The target is a bacterial pyrimidine dimer DNA glycosylase, a type of enzyme that initiates repair of ultraviolet-damaged DNA.

Its sequence is: MRLWHEKLLPHLPRQQLLGQHRECCALRGNSWGKPHSVVNYVFGYSRERLWSYHVRVMNEMERRGYRADRVWLDPGYRGKAATPFEPDWNEIQRLKEECVSSFVYPEHNDEYLAECLENLRSKEIIITIS

The binder is a 118-residue nanobody, which starts as: QVQLVESGGGLVRPGGSLRLSCAASGSNVEFIVMGWYRQAPGKQRELVARISYAGRTIYADSVKGRFTISRDNAKNAVYLQMNSLKPEDTAVYYCNAFAYDGTYDVYWGQGTQVTVSS

Backbone model:
Amino acid sequence: MRLWHEKLLPHLPRQQLLGQHRECCALRGNSWGKPHSVVNYVFGYSRERLWSYHVRVMNEMERRGYRADRVWLDPGYRGKAATPFEPDWNEIQRLKEECVSSFVYPEHNDEYLAECLENLRSKEIIITIS
Amino acid sequence: QVQLVESGGGLVRPGGSLRLSCAASGSNVEFIVMGWYRQAPGKQRELVARISYAGRTIYADSVKGRFTISRDNAKNAVYLQMNSLKPEDTAVYYCNAFAYDGTYDVYWGQGTQVTVSS
């Protein structure tokens, strides 16, 4: 389980993009806070920040004509099996302003991009970013 | 430009009822979530109830069984039926809505006063 570097989202093959959506759904639900070396940094931020990243995934899905269940646009939704939470609307507004000029996660830097590309290459997926 | 307009606040005796209404004006925006918050003097604003587009609801424990939230998606309106009112319910009640259309926006109404007093 990993979040692909945000820059990769427009370039992911269909399978990886739809997989990212499912992984975001799982993390927003009952996988939140479960240790995993590649995603532990996510739990150092708000649930609303994870939702902001998930929105970018769903926007790319929509651009390609793939459908995500619109219930996932609700920042407090955690799937059918988990109790929803009340979103912090101040955090939602702050994230909108903060992420205009930066990636959702500061960890999505050039080194992280290289790690993601190598992981994809090990699966014989080659992405060239211009 | 979207504006949320609340109505239905007022003065009522303990045990009485009020119905709050909130409607969006200015555009045909689809709200993913609508809800009601309240703020009593000297206290933080707190959730009262929220309702999703599909009708899923969440209530604060202090109002469960007494308050009912509902929405009319065609009118972009949300309502709060408040029964068995108590002095502790005295507050300014704010309508809140969350919209998404490729980007997202959070909206707040100006508030309506509810006063429960003997």

The site combines helical residues, including Trp51, Val55, Arg70, Leu73, Trp89, Ile92 and Lys96, with loop residues including Asp74, Pro75 and Pro84 to Pro87. It thus offers hydrophobic surface interspersed with charges. Numbering is sequential along each chain and follows no antibody scheme. All structures and outcomes here are computational predictions, untested by experiment.

In the starting design, the first baseline, the binder's Glu30, Arg50 and Asp105 form salt bridges with target Arg70, Asp74 and Lys96, respectively, while CDR3 and framework residues surround target Trp89.

The Ile32→Tyr/Arg50→Tyr/Arg56→Ile/Tyr100→Trp mutant is predicted to be a far weaker binder than the baseline. It cannot be placed reliably on the target, so its contacts are unknown. Removing the charge that pairs with target Asp74 is a plausible cost, as is enlarging two side chains beside target Leu73, but these effects cannot be separated.

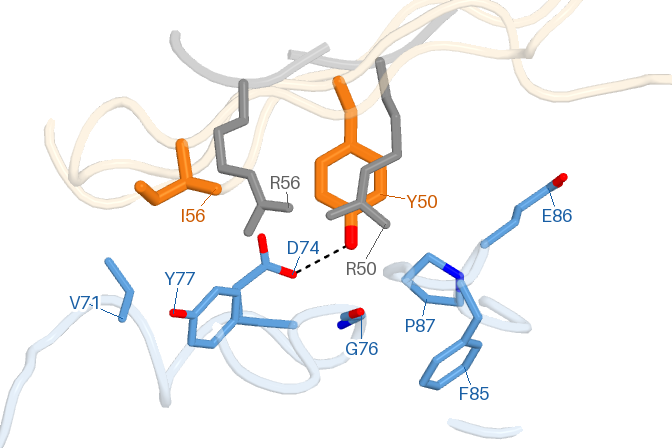
Arg50→Tyr and Arg56→Ile, with old side chains in gray, new ones in orange, and target residues including Asp74, Tyr77 and Phe85 in blue. In every panel, a dashed line is a polar contact in that particular model; the description keeps to bonds found in a majority of the models.

Val33→Arg/Asn96→Val is expected to leave the nanobody binding much less tightly. Arg33 forms salt bridges with target Asp74 and Glu86, but the pose shifts and binder Tyr37 loses its hydrogen bonds to target Glu86 and Trp89. Val96 also gives up the asparagine's hydrogen bond and packing with that tryptophan. The new charge pairs apparently cannot compensate for the disrupted arrangement.

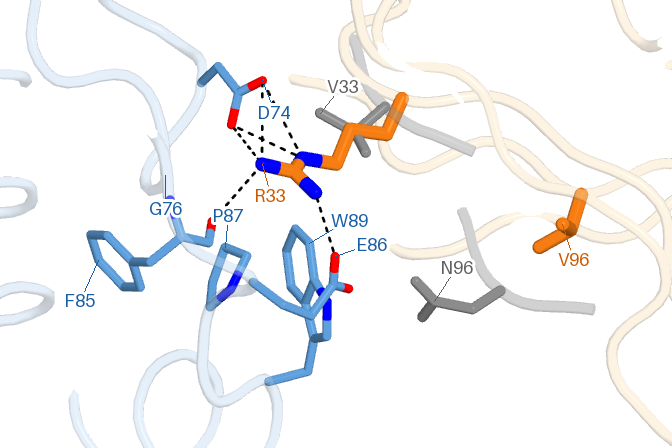
Val33→Arg and Asn96→Val beside target Asp74, Glu86 and Trp89.

The Phe98→Tyr/Tyr100→Phe mutant, as modelled, engages the target far less strongly than the baseline does. Both rings keep their packing partners, but Phe100 lacks the hydroxyl to bond with target Asn59. Binder Tyr37 also stops packing against target Trp89, and binder Asn96 loses its hydrogen bond there, which suggests that even conservative exchanges can unsettle this region.

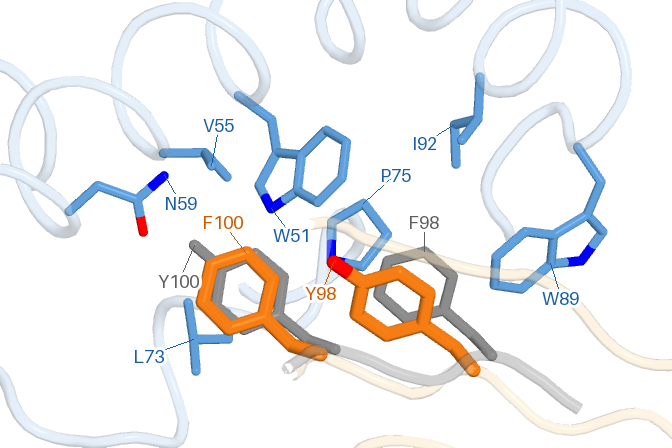
Phe98→Tyr and Tyr100→Phe among target Trp51, Asn59, Leu73 and Trp89.

For Val33→His/Arg56→Lys/Phe98→Val/Asp105→Tyr, the prediction flags a large loss of affinity. No dependable pose emerges. The mutations remove the acid that pairs with target Lys96 and shrink the side chain lying against target Trp51, Pro75 and Trp89, either of which could contribute.

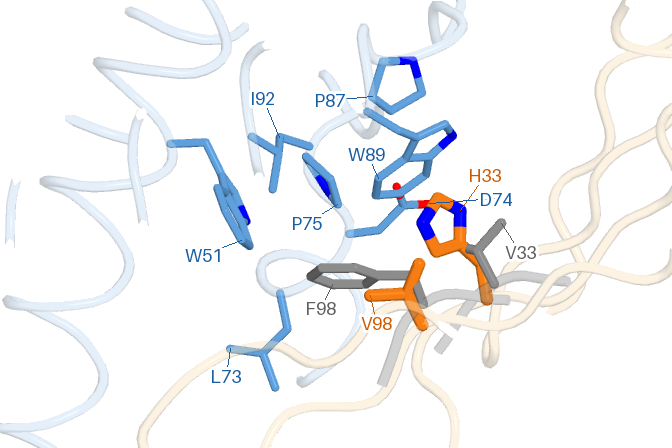
Phe98→Val and Val33→His with target Trp51, Asp74, Pro75 and Trp89.

Carrying Tyr53→Ile/Ile58→Leu, the nanobody outperforms the baseline in predicted binding. Position 53 makes no persistent contact before or after, whereas Leu58 lies against target Phe85 and Glu86 in place of the isoleucine's contact with Pro84. Binder Arg56 gains hydrogen bonds to the target backbone at Gly79 and Ala82, while binder Arg50 loses its bond to Phe85. Leucine's different branching may suit this loop, although neither mutation is tested alone. Both enter the baseline.

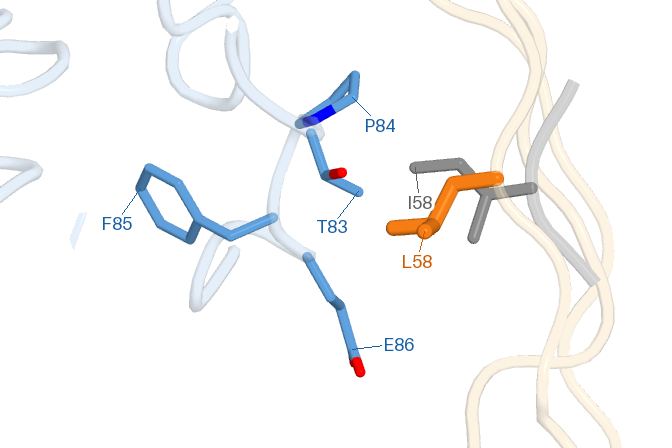
Ile58→Leu alongside target Pro84, Phe85 and Glu86.

The Ser52→Gly/Arg56→Ser mutant is computed to be a stronger binder than this baseline. Position 52 only grazes target Asp74 in either form, and Ser56 surrenders the arginine's backbone hydrogen bonds and most of its contact with target Pro84. Elsewhere, binder Val33 now meets target Trp89, and binder Ile53 meets target Val71. Smaller side chains may let the nanobody settle onto these hydrophobic partners. Both mutations are carried forward.

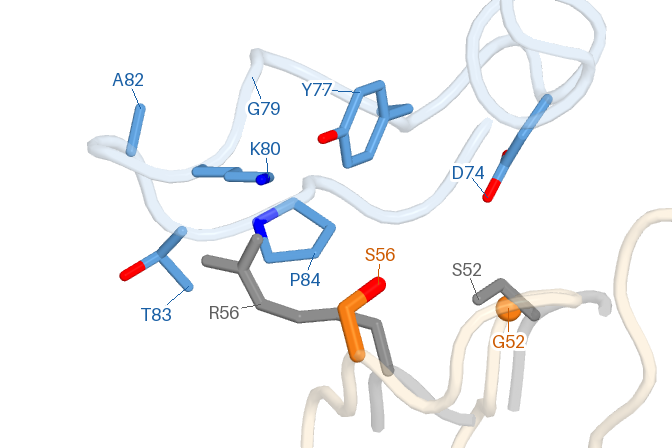
Arg56→Ser and Ser52→Gly near target Asp74, Tyr77 and Pro84.

Ile32→Leu/Val33→Ile is predicted to leave the nanobody binding less tightly. Leu32 loses the isoleucine's hold on target Leu73 and Asp74, while Ile33 retains contact with Asp74 but not Trp89. The salt bridge from binder Glu30 to target Arg70 also disappears. Because both side chains remain aliphatic, shape seems to matter in this part of CDR1.

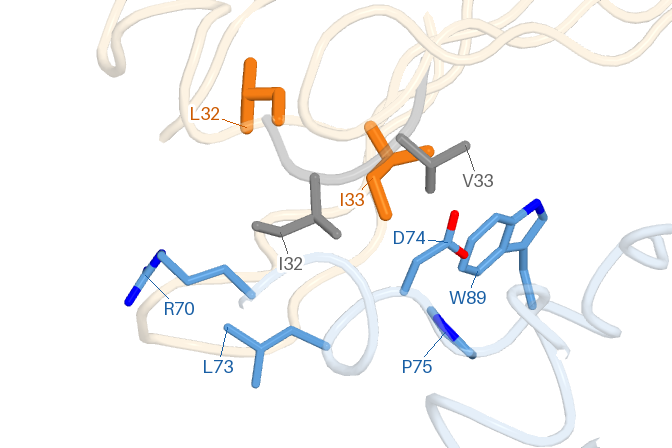
Val33→Ile and Ile32→Leu with target Arg70, Leu73, Asp74 and Trp89.

The Thr103→Arg/Val106→Pro mutant is expected to engage the target much less strongly than the baseline does. Where threonine hardly reaches target Lys96, Arg103 brings a like charge close to it. Pro106 still contacts target Trp89 but no longer Gln93, and binder Tyr104 loses its hydrogen bonds to the target backbone at Ile92 and Lys96. Repulsion and a constrained CDR3 backbone are both plausible causes.

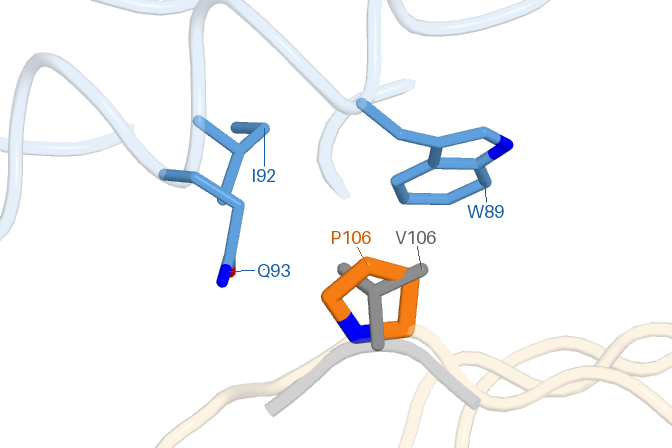
Val106→Pro beside target Trp89, Ile92 and Gln93.

For Thr57→Ile/Phe98→Leu/Tyr104→Leu/Val106→Ile, the prediction flags a gain in affinity. Position 57 stays peripheral. Leu98 keeps target Pro75 and Trp89 but releases Trp51. Leu104 covers target Trp51 and Val55 and retains its main-chain hydrogen bond to Lys96, while giving up the tyrosine's other contacts with Ile92 and Lys96. Ile106 now spans target Trp89 and Ile92. The aliphatic residues may share this hydrophobic surface more effectively, even though binder Tyr100 withdraws from target Val55 and Asn59. All four mutations join the baseline, their individual contributions unresolved.

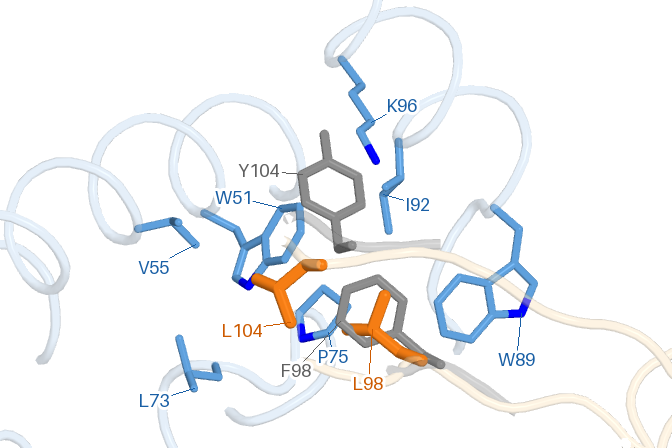
Tyr104→Leu and Phe98→Leu among target Trp51, Val55, Pro75 and Trp89.

With Arg50→Asn/Gly52→Leu/Tyr100→Lys/Leu104→Asp, the nanobody falls far below the baseline in modelled binding. Lys100 gains a salt bridge to target Glu62, and Leu52 rests against target Asp74. However, Asn50 loses the salt bridge to that aspartate, and Asp104 scarcely contacts target Trp51 and Val55. Abandoning a charge pair and placing a carboxylate by a hydrophobic patch probably outweigh the gains.

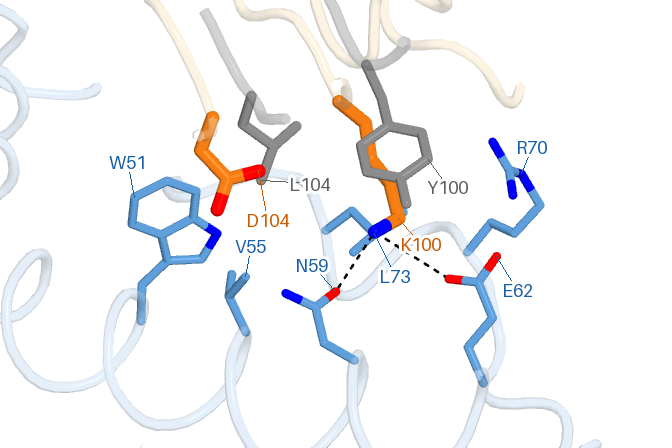
Leu104→Asp and Tyr100→Lys with target Trp51, Val55, Asn59 and Glu62.

The Ile57→Lys/Tyr100→Ile mutant is predicted to be a weaker binder than the baseline. Both positions make only glancing contact before and after. Binder Ile53 loses its packing against target Arg70, but other contacts form, so the interface offers no clear explanation.

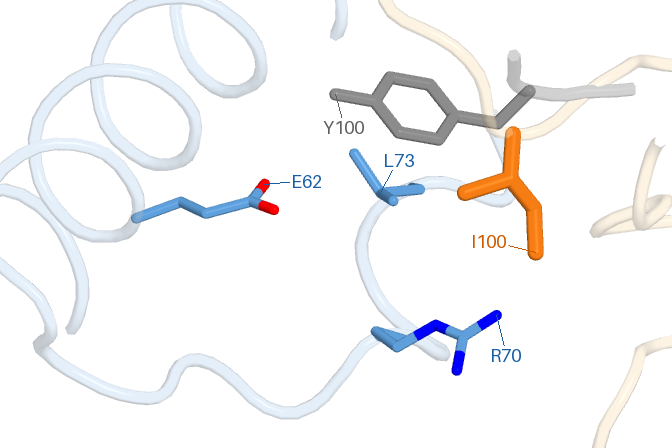
Tyr100→Ile near target Glu62, Arg70 and Leu73.

Val33→Phe/Ala54→Arg is computed to leave the nanobody binding far less tightly. Phe33 keeps the valine's target partners, Asp74 and Trp89, and Arg54 adds a salt bridge to target Asp69 and packing against Val71. Yet binder Tyr37, Arg50 and Ile53 lose their packing against target Trp89, Pro84 and Arg70, respectively. The added bulk may displace these neighbours.

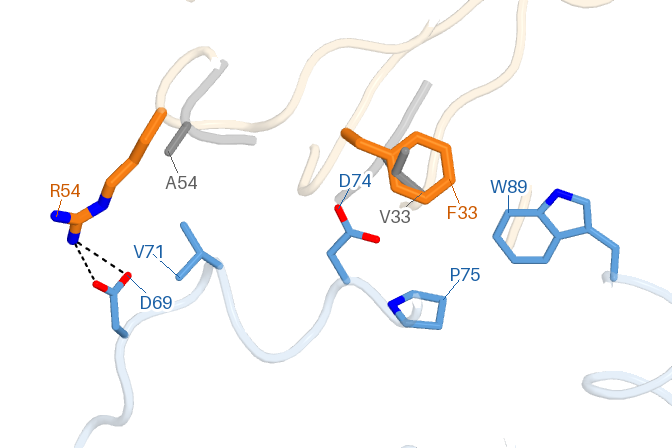
Val33→Phe and Ala54→Arg beside target Asp69, Val71, Asp74 and Trp89.

The Leu104→Ile/Ile106→Asp mutant engages the target, by prediction, much less strongly than the baseline does. Ile104 preserves contact with target Trp51 and Val55 and adds Leu73, whereas Asp106 loses the packing against target Trp89 and Ile92. A charge facing this nonpolar surface is the likelier cause, although CDR2 also loses contacts.

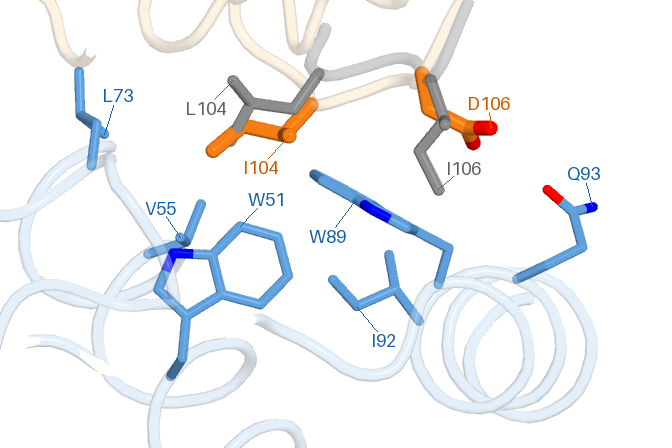
Leu104→Ile and Ile106→Asp among target Trp51, Val55, Trp89 and Ile92.

For Arg50→Gly/Leu98→Ile, the calculation points to a large loss of affinity. Ile98 contacts target Pro75 and Trp89 as leucine does, but Gly50 has no side chain to reach target Asp74 or Pro84. Binder Ser56 and Leu58 also part from Pro84, suggesting that the arginine helps hold CDR2 against the target loop.

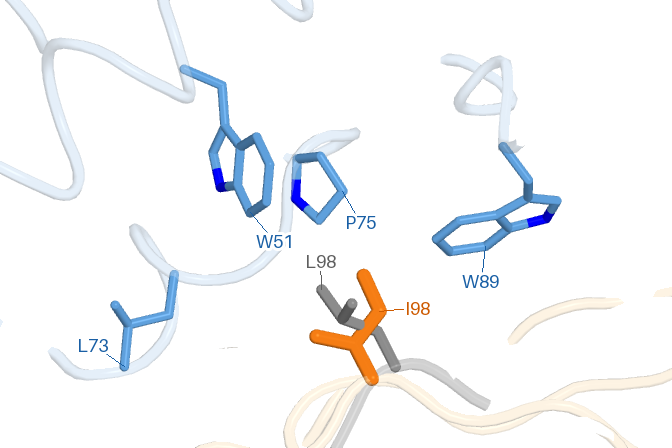
Leu98→Ile with target Trp51, Pro75 and Trp89.

Bearing Ile32→Leu/Ile57→Trp, the nanobody greatly underperforms the baseline in predicted binding. Its placement is too uncertain to assign contacts. Leucine at position 32 may again disturb packing against target Leu73 and Asp74, but the bulky tryptophan at the interface edge could also be responsible.

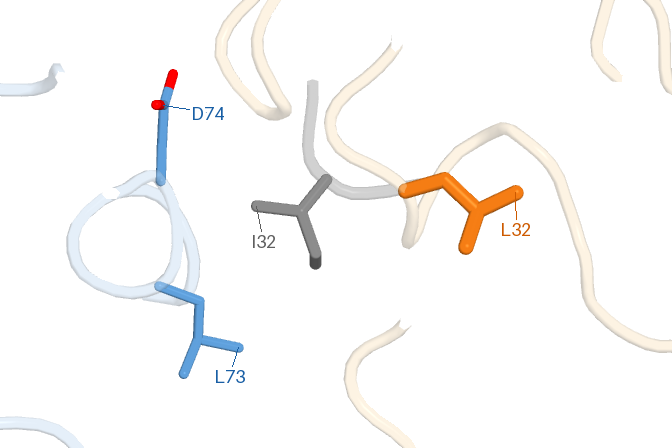
Ile32→Leu beside target Leu73 and Asp74.

The best design overall carries Ser52→Gly/Tyr53→Ile/Arg56→Ser/Thr57→Ile/Ile58→Leu/Phe98→Leu/Tyr104→Leu/Val106→Ile. It is predicted to bind far better than the starting nanobody, with a confidently modelled interface.

Its sequence is: QVQLVESGGGLVRPGGSLRLSCAASGSNVEFIVMGWYRQAPGKQRELVARIGIAGSILYADSVKGRFTISRDNAKNAVYLQMNSLKPEDTAVYYCNALAYDGTLDIYWGQGTQVTVSS

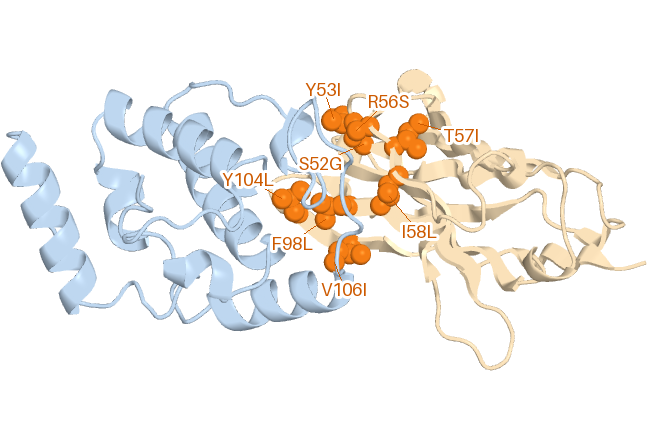
The final complex, with the target in pale blue, the binder in pale orange and side chains that differ from the start as orange spheres.

Against this target, the predictions favor an aliphatic CDR3 face, with binder Leu98, Leu104 and Ile106 covering target Trp51, Val55, Pro75, Trp89 and Ile92. The framework completes this face, with Trp108 against target Trp89 and Tyr37 hydrogen bonding to target Glu86 and Trp89. In CDR1, the predictions favor keeping the β-branched Ile32 and Val33 around target Asp74. In CDR2, they favor small residues at 52 and 56, together with Ile53 against target Arg70 and Val71, and Leu58 along target Pro84 to Glu86.

The favored design also keeps binder Glu30, Arg50 and Asp105 paired with target Arg70, Asp74 and Lys96, and every mutant lacking Arg50 is predicted to bind far worse. Since mutations are always tested in groups, the features to avoid remain inferences: acids at binder positions 104 and 106, proline at 106, added bulk at 32 and 33, positive charge beside target Lys96, and new salt bridges gained at the expense of existing packing.